Designing a minibinder against DinB

Our target is the damage-inducible protein DinB, from Bacillales.

Target sequence: MESLFVYNWQVRDEWFKVCGELSEQQLRQERIGGVGSILNTFFHIVDVESSWIREIEGLEDLEPSLEAHMTLDDVKALSDQYRVTLKEILLQSTAKNEDRIVKVSWQEESYSYGEVLRHVIAHEIHHIGQLSVWAKEIGIERVSANFIGRGLSC

Starting binder: GPDRRIDQYDYLFIILRYAARLKRLLARILERAEDRGRRISEEDLDRARRRADRLFRLYERNKDNDFDEKVLRKARERVDEARDAYDDFLDAAR

Computed backbone of the complex, before any changes:
């Protein structure tokens, strides 16, 4: 479980680096097949991860907004800031909470804690796939999706 | 132009989260004003307006998309609930 979050964070950081070469126009251009722009996709990934994990831990949702002036570096800063707390939560909670029933404020259904964690993992991977398609269309080098070879098997 | 850029389930779950966030913000602002015995501050009103605009703009852009009926219906229901809460909030701020 934890190794998949580490995989996602590594891949996300590599995508931040690759996309750091793009212009503001390229980052903000509305694109087909996702949640809007490349910039908004990074923000969406960070926001969803934080929102789900904080709410199932009983912490206050941070509710960030993507303001019109924000840059890719600003979204990277949010990613780095939020990850500190999320990493601590995941190291302490995942194994013993797997079967705990949890609820979030925006859904009527209840889920197991482990199901929510897998949802967050899969959700990011899905959106990273959209970045990979857009990167191909723009002509920038894509980040490898391989989990194998990252030394994260546990 | 491509008015179906967003995937229908991404759209739905963003709507659900944003509607819940708006309703929670409105309740928190109203509770704070009541506890202090004061009117809602202009800063809190601006904050509520920005969050409501974000939600309602996303809804308006996508409400006529060729999405599954259940997705469109659930999004509409949650936005209508949030709009009612926002209208009540604006009345209280008057």
């Amino acid at each position: 479980m934890e190794s998949l979050f580490v995989y996602n964070w590594q891949v996300r950081d590599e995508w931040f680096k690759v996309c750091g070469e793009l212009s503001e126009q390229q980052l903000r251009q509305e694109r087909i097949g996702g949640v809007g722009s490349i910039l908004n996709t990074f923000f969406h990934i960070v926001d969803v991860e934080s929102s789900w994990i904080r709410e199932i831990e009983g912490l206050e949702d941070l509710e960030p907004s993507l303001e019109a002036h924000m840059t890719l570096d600003d979204v990277k800063a949010l990613s780095d800031q939020y990850r500190v707390t999320l990493k601590e939560i995941l190291l302490q909670s995942t194994a013993k909470n797997e079967d705990r029933i949890v609820k979030v404020s925006w859904q009527e259904e209840s889920y197991s804690y482990g199901e929510v964690l897998r949802h967050v993992i899969a959700h990011e991977i899905h959106h990273i796939g959209q970045l990979s398609v857009w990167a191909k269309e723009i002509g920038i080098e894509r980040v490898s999706a391989n989990f194998i070879g990252r030394g994260l098997s546990c | 132009g491509p008015d179906r850029r967003i995937d229908q389930y991404d759209y739905l779950f963003i709507i659900l989260r944003y509607a819940a966030r708006l309703k929670r913000l409105l309740a928190r602002i109203l509770e704070r004003a009541e506890d202090r015995g004061r009117r809602i501050s202009e800063e809190d009103l601006d904050r509520a307006r920005r969050r409501a605009d974000r939600l309602f703009r996303l809804y308006e852009r996508n409400k006529d998309n060729d999405f599954d009926e259940k997705v469109l219906r659930k999004a509409r229901e949650r936005v209508d609930e949030a709009r009612d809460a926002y209208d009540d909030f604006l009345d209280a701020a008057r």

None of these binders has been made or tested, so every structure and every effect on binding is a prediction.

1. We begin in the binder's first helix, with isoleucine in place of Arg17 and valine in place of Tyr18. Arg17 forms a salt bridge with target Asp47 and leans on Trp106, while Tyr18 grazes target Phe43 and Asp47. The pair leaves predicted affinity about as it is. Ile17 gives up the bridge but keeps the tryptophan, and binder Asp10 gains hydrogen bonds to target His44 and His127, which may compensate. The starting design remains the current lead.

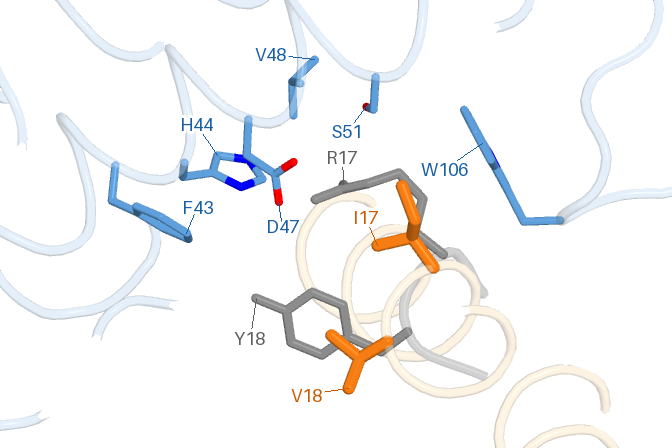
Isoleucine and valine in place of Arg17 and Tyr18, near target Phe43, Asp47 and Trp106, with old side chains gray, new ones orange and target residues blue. Each close-up shows one of several predicted models, with close polar atoms joined by dashes; a bond that most other predictions lack is treated as absent in the text.

2. Next comes lysine in place of Arg21, a first-helix residue that pairs with target Asp47 and Asp61 and rests against Glu63. This mutant is expected to stick about as well as the current lead, and we leave it behind. Lys21 still bridges to target Asp61 and hydrogen-bonds to Ser51, so another positive side chain seems to serve among these acids.

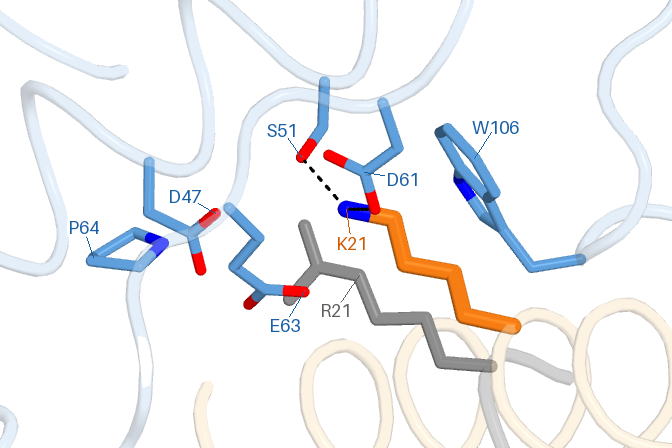
Lysine in place of Arg21, with target Asp47, Ser51, Asp61 and Glu63.

3. In the binder's opening loop, we put methionine in place of Ile6, which lies against target Val35. Predicted binding stays put, as does the current lead. Methionine meets the same valine, suggesting that either greasy side chain can cover it.

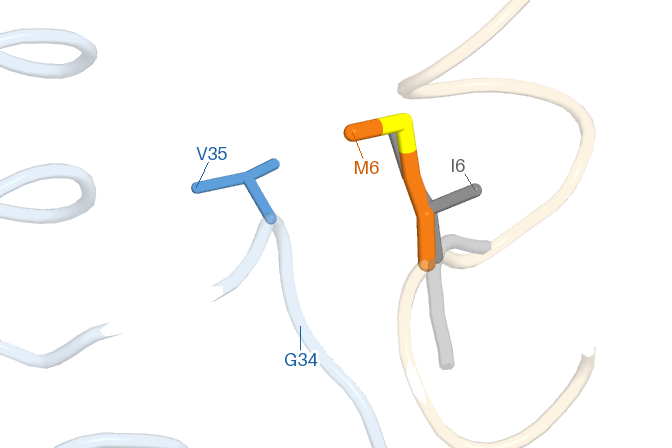
Methionine in place of Ile6, beside target Gly34 and Val35.

4. Now take serine in place of both Asp7 and Asp10. Asp7, in the loop, skims target Gly34, and Asp10, in the first helix, sits against target Val35. The computed effect is unfavorable for binding, so neither swap stays. Ser7 skims the same glycine, but Ser10 hardly reaches the valine. Lost reach or lost negative charge could be responsible, and we cannot separate the swaps.

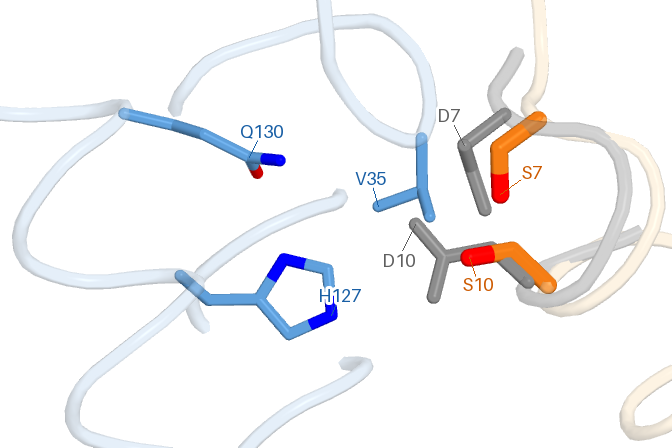
Serines in place of Asp7 and Asp10, with target Val35, His127 and Gln130.

5. We try asparagine in place of Ile14, which nestles against target Val35 and His44 from the first helix. Modelled binding persists essentially unchanged, and we keep the current lead. Asn14 only brushes target His44 and Val48, while binder Asp10 leaves the valine to hydrogen-bond with target His44, His123 and His127. Those polar contacts may offset the lost packing.

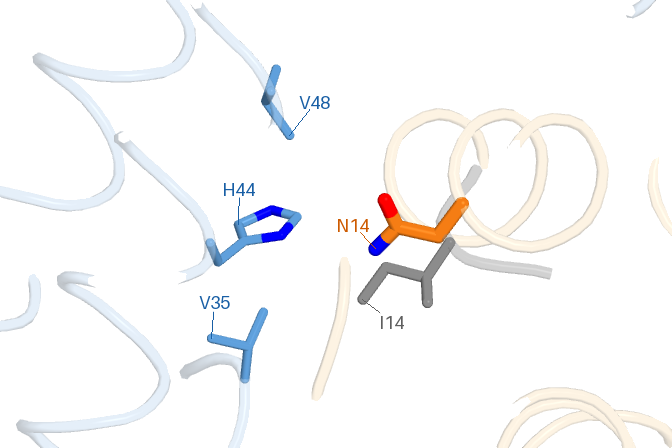
Asparagine in place of Ile14, near target Val35, His44 and Val48.

6. This mutant has leucine in place of Arg17 and tyrosine in place of Arg21. Both arginines bridge to target Asp47, and Arg21 also to target Asp61. The combination severely compromises predicted affinity and is dropped. No reliable bound arrangement emerges, so we have no new contacts to read. Removing both positive charges from an acidic patch is a plausible cause.

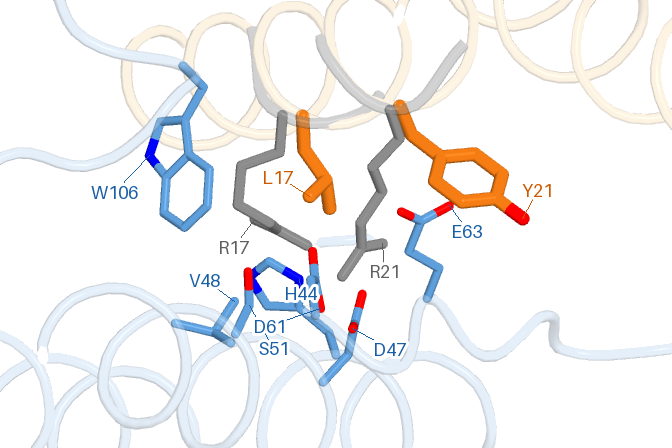
Leucine and tyrosine in place of Arg17 and Arg21, overlaid on the earlier design's pose near target Asp47, Asp61 and Trp106.

7. Consider lysine in place of Ala20, a small first-helix residue touching target Trp106. The swap improves predicted affinity, and this mutant becomes the current lead. Yet Lys20 itself only grazes target Ser105. Elsewhere, binder Asp10 gains hydrogen bonds to target His44 and His123, binder Arg17 loses its bridge to target Asp47, and binder Arg24 lets go of target Glu55 and Ser105. The benefit may come from the binder settling differently, since the lysine's own contact does not explain it.

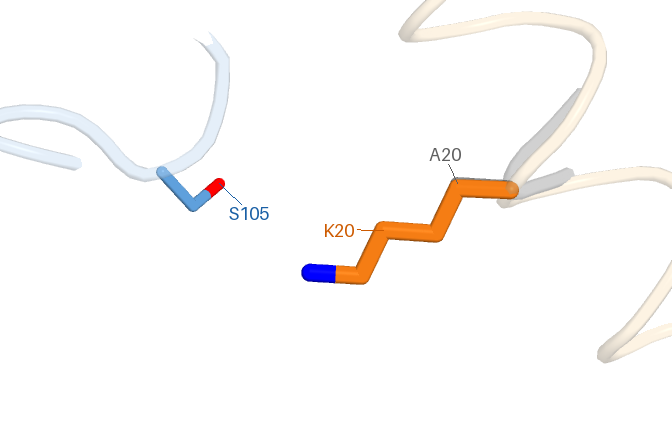
Lysine in place of Ala20 beside target Ser105, with the old binder overlaid on the new pose.

8. Farther along that helix, we put asparagine in place of Arg24, which now bridges to target Glu63. The mutant is predicted to hold on about as well as the current lead and is not adopted. Asn24 hydrogen-bonds to the same glutamate, so a neutral polar contact may suffice here. Other contacts shift too: binder Arg17 regains target Asp47, while binder Asp10 loses its bonds to target His44 and His123.

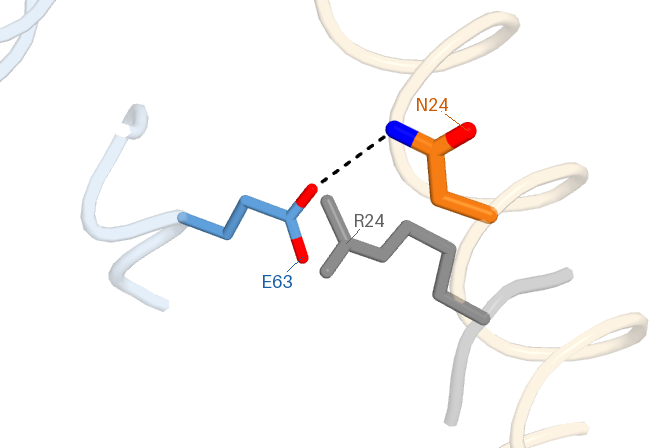
Asparagine in place of Arg24, beside target Glu63.

9. Here we have alanine in place of Leu16 and tyrosine in place of Arg83. Leu16, in the first helix, lies against target Trp106, while Arg83, in the third, has no lasting target contact. Predicted binding goes up, and both swaps join Lys20 in the current lead. Ala16 still touches the tryptophan, Tyr83 stays off the interface, and binder Arg78 gains a hydrogen bond to the backbone of target Ser105. Perhaps the smaller side chain lets that target loop settle closer, but neither swap is tested alone.

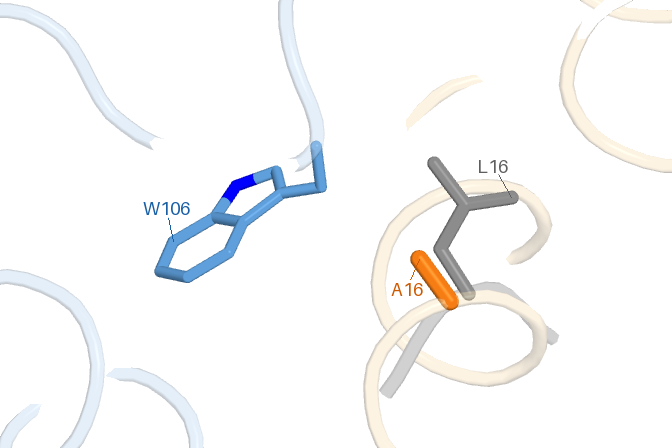
Alanine in place of Leu16, next to target Trp106.

10. In the third helix, we try alanine in place of Asp87, which has no regular partner on the target. The computed effect is neutral for binding, so the current lead stands. Alanine finds no partner either, as we might expect away from the interface.

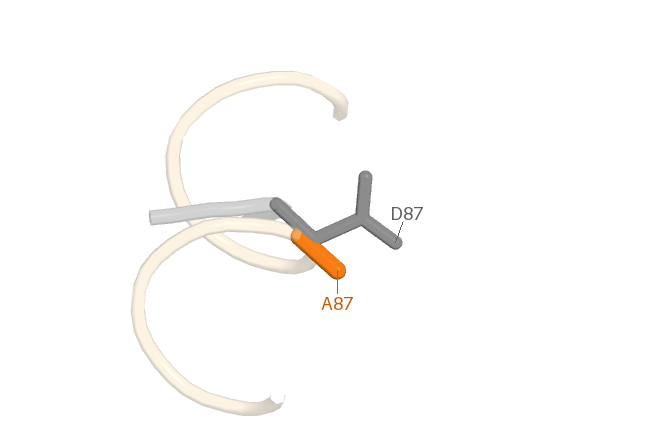
Alanine in place of Asp87, with no target residue near enough to show.

11. Now comes aspartate in place of Phe13, with asparagine in place of Asp44. From the first helix, Phe13 fits against target Asp47, Val48, Ser51 and Trp106, whereas binder Asp44, in the second, makes no sustained contact. Predicted binding deteriorates, and we discard the pair. Asp13 hydrogen-bonds to target Trp52 and Trp106, and binder Asn44 remains uninvolved. Trading a broad nonpolar ring for a negative charge near target Asp47 is the likelier cause, though it is not isolated.

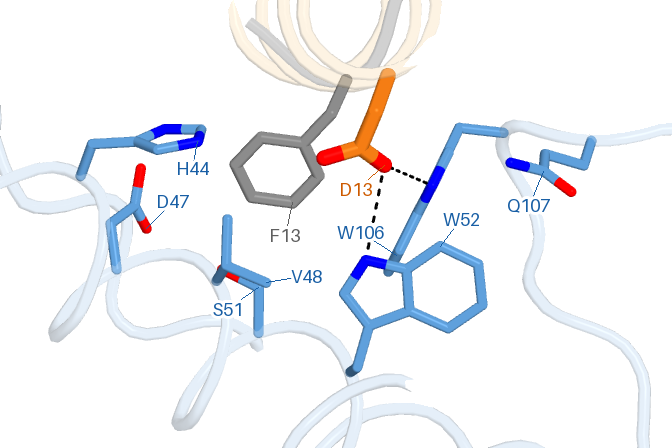
Aspartate in place of Phe13, among target Asp47, Val48, Ser51, Trp52 and Trp106.

12. We put serine in place of Arg21, which in the current lead bridges to target Asp47 and Asp61, hydrogen-bonds to Ser51, and lies along Glu63 and Pro64. The swap sharply compromises expected affinity and is set aside. Ser21 manages only a glancing touch on target Ser65, and binder Arg17 shifts to target Asp47, leaving Glu55, Asp61 and Trp106. Given the earlier tolerance for lysine, this position seems to need length and positive charge.

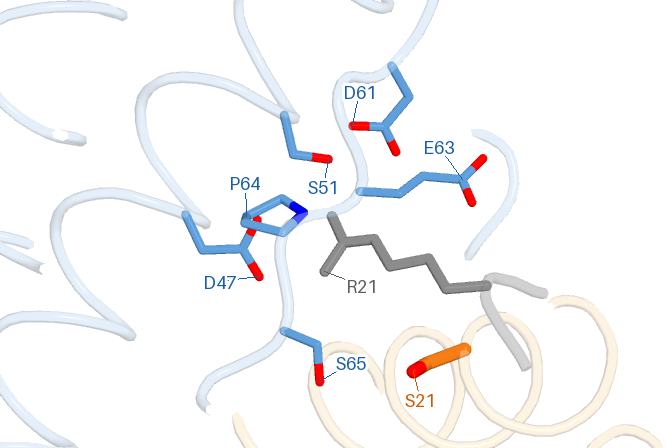
Serine in place of Arg21, with target Asp47, Ser51, Asp61 and Ser65.

13. In the second helix, take alanine in place of Arg51, which hydrogen-bonds to target Ser65 and forms a salt bridge with Glu67. This greatly weakens predicted affinity, so the arginine stays. Ala51 has no stable contact, and binder Arg54 also loses its hydrogen bonds to target Asn40 and the Leu66 backbone. Arg51 appears both to grip this target loop and to help position its neighbor.

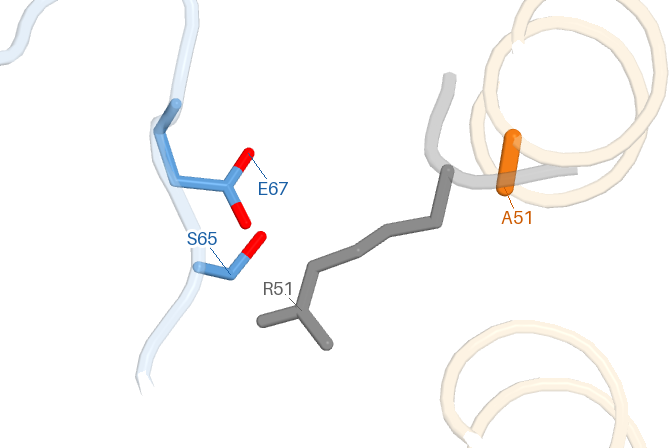
Alanine in place of Arg51, with target Ser65 and Glu67.

14. We combine tyrosine in place of Arg21 with asparagine in place of Arg78. Arg21 pairs with target Asp47 and Asp61, and Arg78 reaches from the third helix to the backbone of target Ser105. This mutant is predicted to stick less well than the current lead and is not kept. Tyr21 hydrogen-bonds to target Asp61 and lies over Glu63, Pro64 and Leu66, while binder Asn78 loses touch. The ring probably cannot replace the salt bridges, although either swap may contribute.

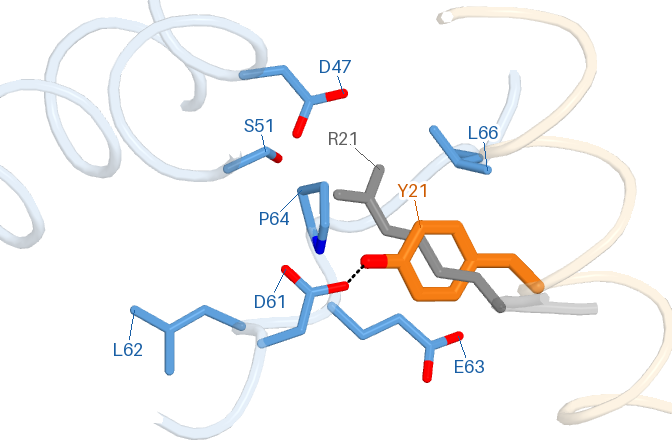
Tyrosine in place of Arg21, near target Asp61, Glu63, Pro64 and Leu66.

15. Now we put tyrosine in place of both Arg21, the partner of target Asp47 and Asp61, and Arg24, the partner of target Glu63. Computed binding goes down steeply, and the current lead stands. Tyr21 hydrogen-bonds to target Asp47 and touches Phe43, Pro64 and Leu66, while Tyr24 rests on target Glu63. Again, aromatic packing seems a poor substitute for charge pairing, though we cannot divide the loss between the swaps.

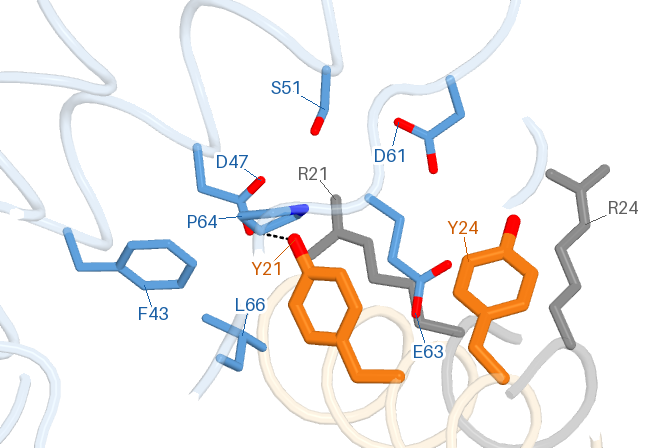
Tyrosines in place of Arg21 and Arg24, with target Phe43, Asp47, Glu63, Pro64 and Leu66.

The best design overall is mutant 9, with alanine in place of Leu16, lysine in place of Ala20 and tyrosine in place of Arg83. It is predicted to bind far better than the starting design, with a confidently modelled interface.

Final binder: GPDRRIDQYDYLFIIARYAKRLKRLLARILERAEDRGRRISEEDLDRARRRADRLFRLYERNKDNDFDEKVLRKARERVDEAYDAYDDFLDAAR

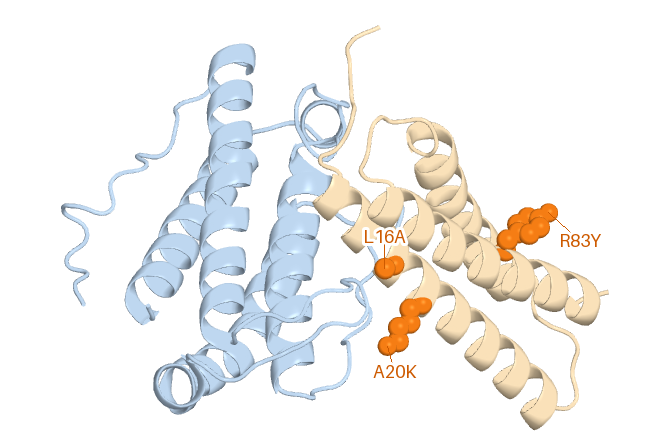
The whole final complex, with the target pale blue, the binder pale orange and the side chains that differ from the start as orange spheres.

So what does DinB want? The predictions favor long, positive side chains facing its acidic surface, above all binder Arg21 at target Asp47 and Asp61, and binder Arg51 at target Ser65 and Glu67. The binder's Arg17, Arg24 and Arg54 add support, though positions 17 and 24 each tolerate a neutral residue in an earlier design.

The favored interface also sets binder Phe13 against target Val48 and Trp106, binder Asp10 among the target's histidines, and a nonpolar residue at binder position 6 on target Val35. Lysine is preferred to alanine at position 20, while Ala16 and Tyr83 are supported only as a pair. The predictions argue against shortening Arg21 or Arg51 and, from combined swaps only, against tyrosine at 21, aspartate at 13, and serines at 7 and 10.